Student: The target is an alpha-1,2-fucosyltransferase from Desulfovibrio. Its site combines an aromatic-rich helical surface with a strand edge.

Target: MRRVLFALPIAIHGYIAEPSFNYWSGIERVQAPAQLSGFWQTERYFTHEARQIRTDFAFPALPEHIAFGLQSKIAAVQHSISVHVRMGDYINNPAAAMHNVITPQYYARALQYFYKKYGACSLFLFSDEPDNAASSFDPQGHELTIVDTKTEAHHDMHLMSLCRHHIIANSSFSWWGAWLGGEGGVTIAPSRWFTTSNINAVDVCPAAWLRVEP

Starting 66-residue minibinder: MSETQRIIRRLIAIGFAAKANLLEKYKGMSREEAKKILEKLLKENGVKEGDAFVFYEGDKPVLKLI

How do they fit together?

Tutor: The binder's first helix lies against target F46, F57 and W176, while its second strand pairs with the backbone of target A34, L36 and G38. All structures and binding outcomes here are computed, not measured.

Student: Would editing the binder with K19E+E33K+F55D+L65I tighten or loosen its grip?

Tutor: Tighten it, by prediction, so this mutant becomes the reference, the best design so far and the base for further edits. Loop residue E19 keeps touching target F39 and adds a hydrogen bond to target S172, a plausible source of the gain. D55 loses target Q35, I65 keeps its backbone bond to target A34, and K33 makes no lasting contact.

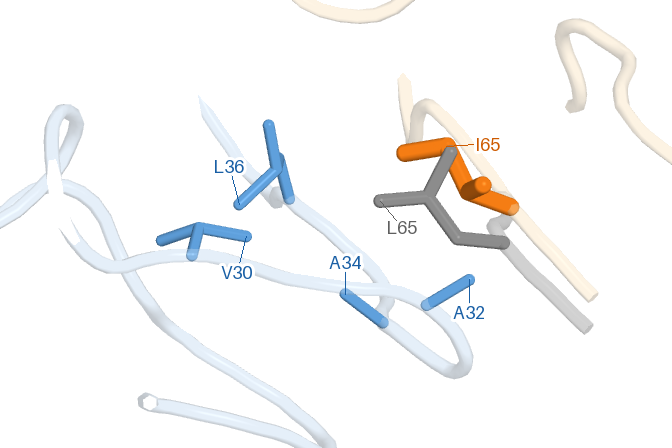
L65I, old side chain gray and new orange, with target V30, A32, A34 and L36 in blue. In every panel, a dashed line is a polar contact in that particular model; a bond that most other predictions lack is treated as absent in the text.

Student: Would F16W+A20W+I37E+I65F bind more weakly than the reference, or more strongly?

Tutor: More weakly, the prediction says. Both tryptophans hydrogen-bond to target S172, but position 37 in the second helix loses target F57. Giving up that nonpolar contact, or crowding the pocket around binder position 16, may outweigh the new bonds.

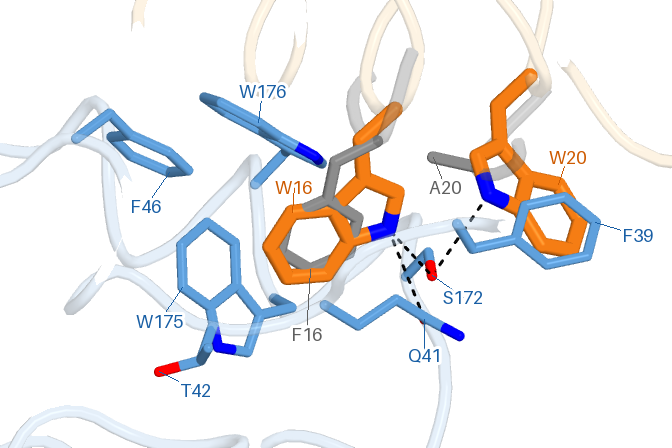
F16W+A20W with target Q41, F46, S172 and W176.

Student: Does Q5W+F16E+A20W+P61K strengthen or weaken the complex?

Tutor: It is predicted to weaken it greatly. No reliable arrangement emerges, so the new contacts are unknown. F16 normally nestles against target F46, W175 and W176, where burying a charge is probably costly.

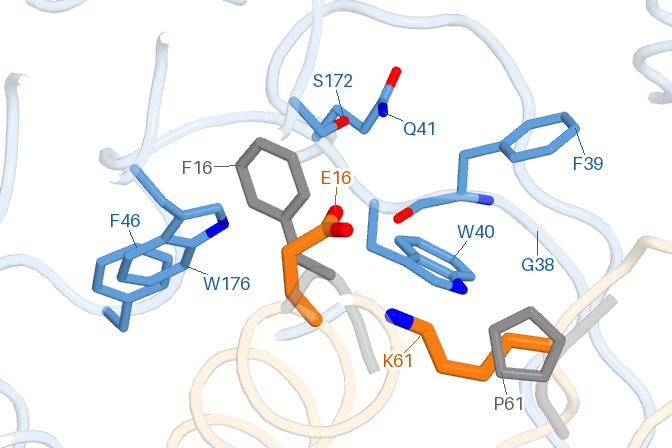
F16E+P61K with target G38, F39, F46 and W176.

Student: Would K60E+L63F+I65A hurt the grip?

Tutor: Yes, predicted binding weakens. The strand stays paired and E60 hydrogen-bonds to target S37 and G38, but positions 63 and 65 stop packing against target L36 and A32. Side-chain fit seems to matter alongside backbone pairing.

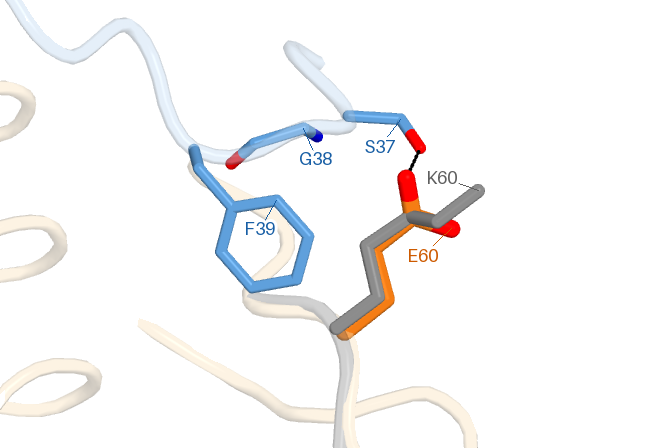
K60E with target S37, G38 and F39.

Student: Would E19I+Y26F+K60G tighten or loosen the hold?

Tutor: Loosen it, as modelled. I19's side chain cannot hydrogen-bond to target S172, loop position 26 leaves target A153 and F173, and G60 has no side chain to rest on target S37 through F39. Any of these could contribute.

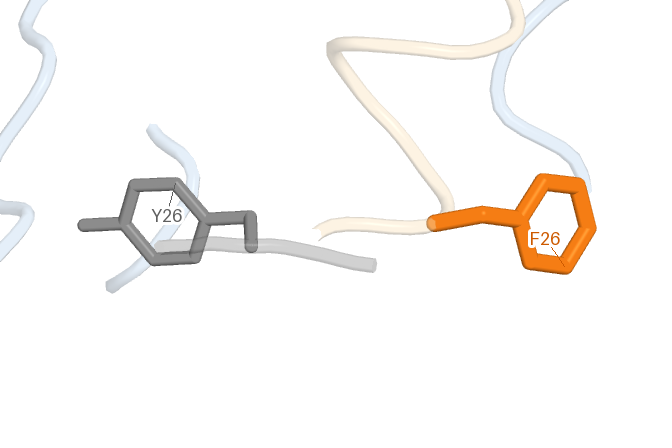
Y26F, with the old binder laid onto the new pose and no target residue near enough to draw.

Student: Would Q5F+A13L+L63V bind more weakly or more strongly?

Tutor: Weaker binding is expected. F5 loses glutamine's hydrogen bonds to the backbone of target I27 and V30, and V63 no longer packs against target L36. L13 still meets target F46 and I53, but the binder shifts, perhaps to accommodate its bulk.

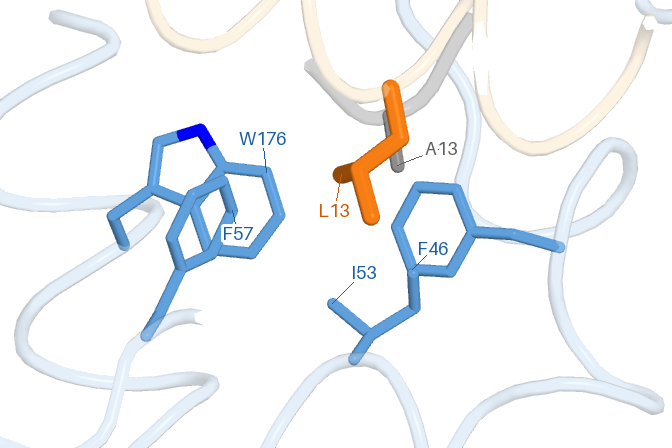
A13L with target F46, I53, F57 and W176.

Student: Does E19I+Y26F+P61V+L63I strengthen or weaken the complex?

Tutor: It weakens the modelled complex. I19 loses target F39 and S172, and F26 loses target F173. V61 and I63 keep their backbone bonds but shed their packing, again suggesting that pairing is only part of the strand's job.

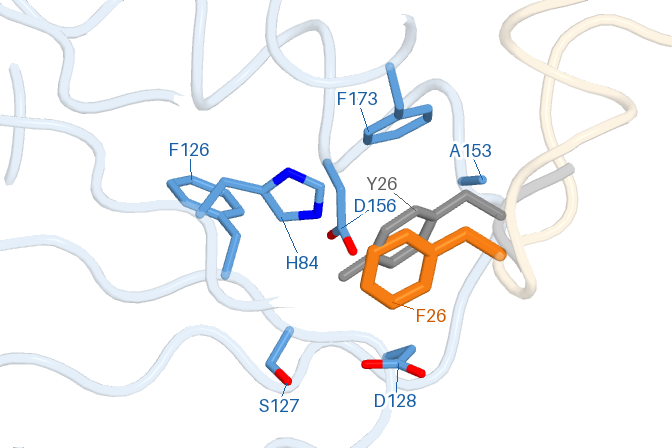
Y26F with target S127, A153, D156 and F173.

Student: Would K40Q+L63F+I65R hurt the grip?

Tutor: Yes, severely, by prediction, and the binder cannot be placed with confidence. K40 has no stable contact to lose, whereas L63 and I65 rest on target L36 and A32. That nonpolar patch may suit a charged arginine poorly.

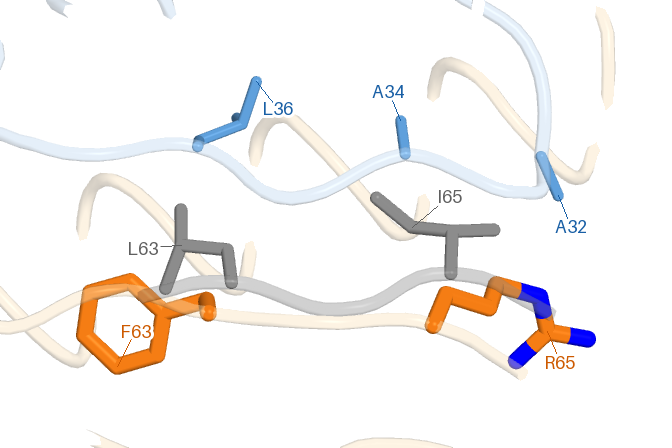
L63F+I65R with target A32, A34 and L36.

Student: Would E19V+A20W+Y26F+P61V tighten or loosen the grip?

Tutor: It is predicted to loosen it. W20 reaches target M157 and F173, but V19 loses the bond to target S172, F26 disengages, and V61 loses the backbone bond to target G38. The new packing apparently cannot compensate.

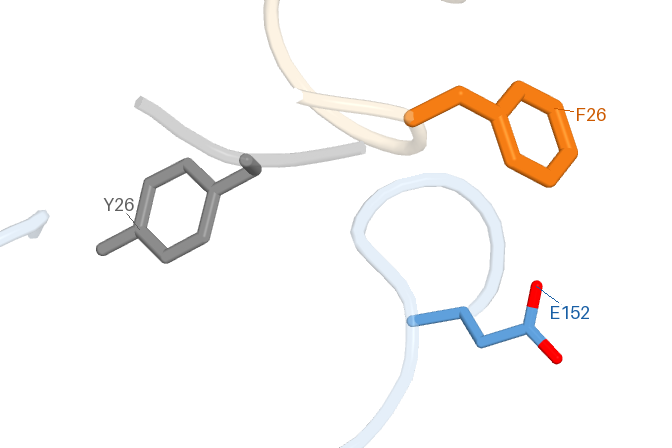
Y26F with target E152, the old binder laid onto the new pose.

Student: Would I8F+I14L+Y26I be a weaker or stronger binder than the reference?

Tutor: Weaker, as computed. In the first helix, F8 trades target I27 for Q31, A34 and L36, while L14 keeps target F57. I26 loses target F173, so the missing aromatic ring may matter.

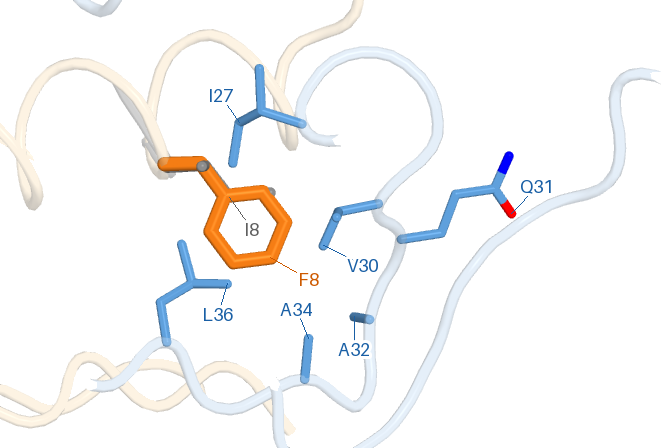
I8F with target I27, V30, Q31, A34 and L36.

Student: Does E3K+G15A+L23S strengthen or weaken the complex?

Tutor: It strengthens the predicted complex and becomes the reference. Contacts don't explain this: none of the new residues steadily touches the target, and L23 only grazes target S172 beforehand. Alanine may stabilize the first helix better than flexible glycine.

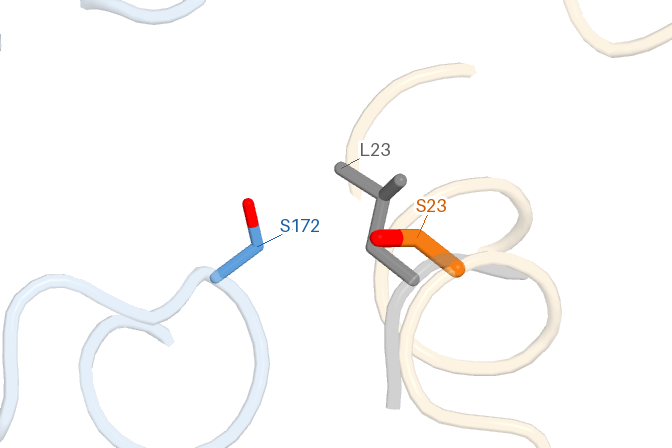
L23S with target S172.

Student: Would P61V+V62I+K64Y hurt the hold?

Tutor: Yes, modelled binding falls. I62 adds target Q35, which position 64 still touches, but V61 loses the backbone bond to target G38 and the packing against target F39. Proline's rigid ring may help seat this part of the strand.

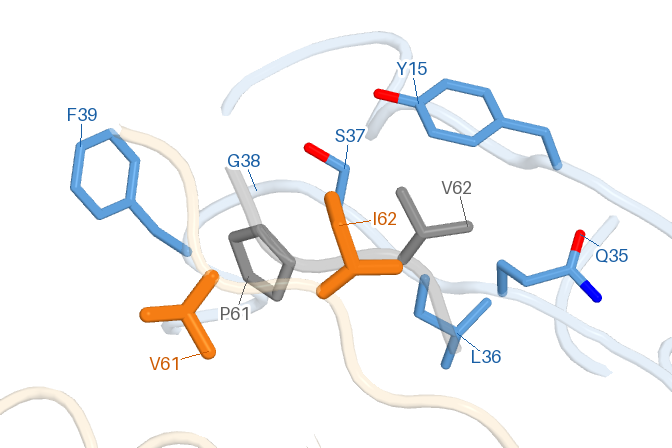
P61V+V62I with target Q35, S37, G38 and F39.

Student: Would R9W+F16Y+V62N tighten or loosen the grip?

Tutor: Loosen it, the prediction says. W9 exchanges target I27 for H48 and E49, and N62 swaps packing against target S37 for a hydrogen bond to target Q35. Y16 loses target F46, perhaps because its hydroxyl fits the pocket poorly.

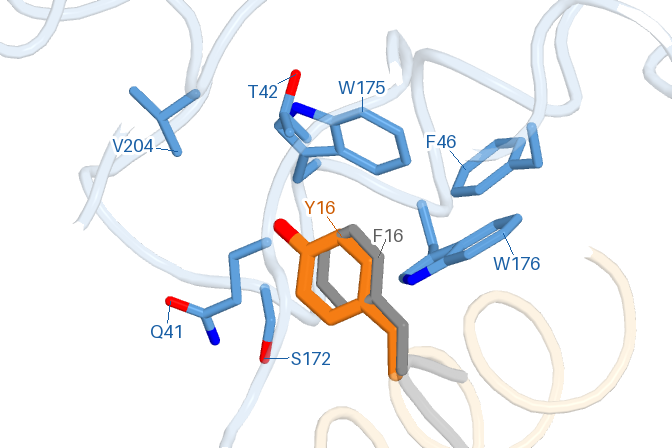
F16Y with target Q41, F46, W175 and W176.

Student: Would L41I+V47L+I66F bind more weakly or more strongly?

Tutor: Much more strongly, by prediction, making it the reference. The edited residues explain little: I41 just brushes target D56, L47 has no steady contact, and position 66 still skims target A32 and P33. Elsewhere, A13 gains target F57, and F16 gains target T42 and a backbone bond to target F39, so the helix may settle better.

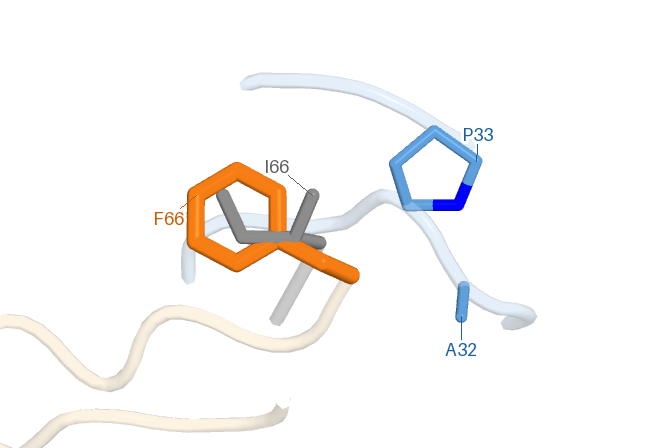
I66F with target A32 and P33.

Student: Does E19D+K40R+K64R strengthen or weaken the complex?

Tutor: Neither: predicted binding is about equal, and the reference stays. D19 keeps the bond to target S172, while D19, R40 and R64 add hydrogen bonds to target Q41, D56 and Q35, respectively. These charge-preserving edits may merely replace bonds to water.

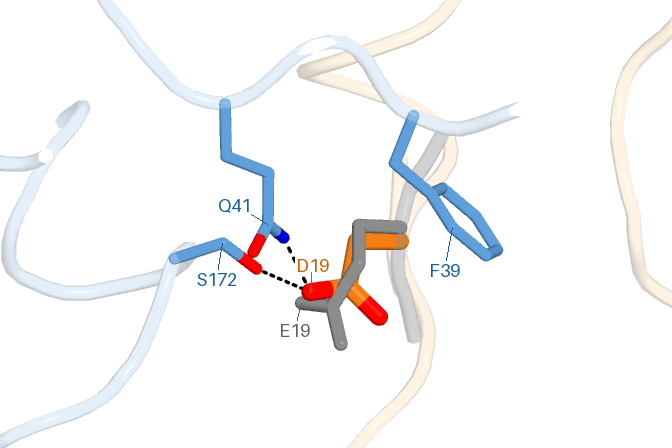
E19D with target F39, Q41 and S172.

Student: Would Q5Y+F16Q+A17R hurt the grip?

Tutor: Yes, a large loss is predicted. Y5 drops the bonds to target I27 and V30, and Q16, despite bonding to target W40's backbone, loses most of phenylalanine's packing. R17 puts a charge beside target F57, M157 and W176, probably a poor match.

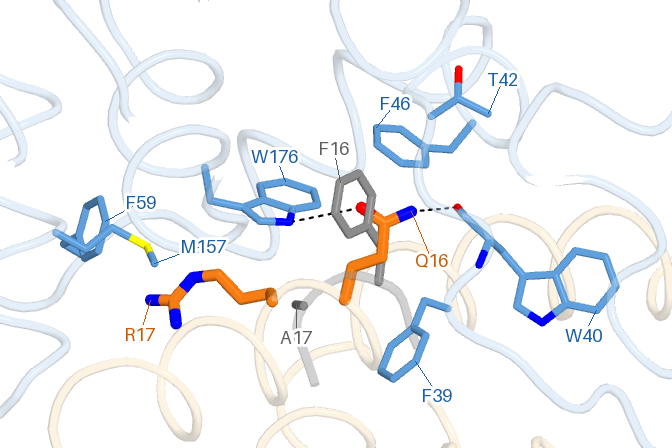
F16Q+A17R with target W40, F46, M157 and W176.

Student: Would F16W+N21L+S23A+L63F tighten or loosen the hold?

Tutor: Loosen it sharply, as modelled. L21 trades a hydrogen bond to target S171 for packing against target A153, H154 and M157, and A23 loses only faint contacts. W16 adds a bond to target S172 and F63 reaches target W40, yet the first helix loses contacts with target I27 and F57. Tryptophan may wedge it out of place.

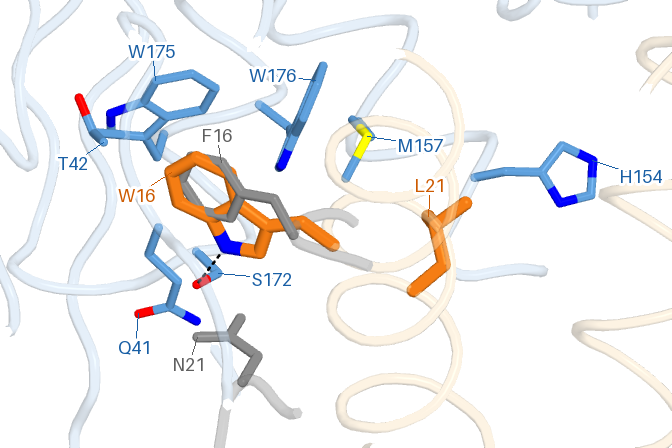
F16W+N21L with target Q41, H154, M157, S172 and W176.

Student: Which design comes out best overall?

Tutor: The one carrying E3K+G15A+K19E+L23S+E33K+L41I+V47L+F55D+L65I+I66F. It is predicted to bind far better than the start, with a confidently modelled interface.

Final sequence: MSKTQRIIRRLIAIAFAAEANLSEKYKGMSREKAKKILEKILKENGLKEGDAFVDYEGDKPVLKIF

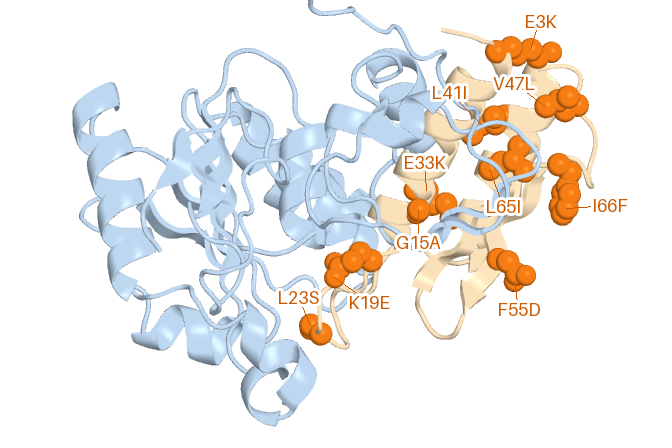
The final complex, target pale blue and binder pale orange, with side chains that differ from the start as orange spheres.

Student: What does this target want from a binder?

Tutor: The edits come in groups, so single positions are judged by inference. In the binder's first helix, the predictions favor F16 in the aromatic pocket, small A13 and A17 beside it, and nonpolar I8, I12 and I14. Binder Q5 and R9 hydrogen-bond to the target backbone, and R10 pairs with target D56.

In the binder's loop, they favor an acidic residue at 19 for target S172, N21 for target S171, and Y26 for target S127, D156 and F173. Along its strand, they favor P61, L63 and I65, with backbone pairing intact. Modest edits outside the main contacts also look worth exploring.

They disfavor polar or larger replacements at 16, aromatics at 5, charge at 17 or 65, and trading the loop's hydrogen bonds for nonpolar bulk.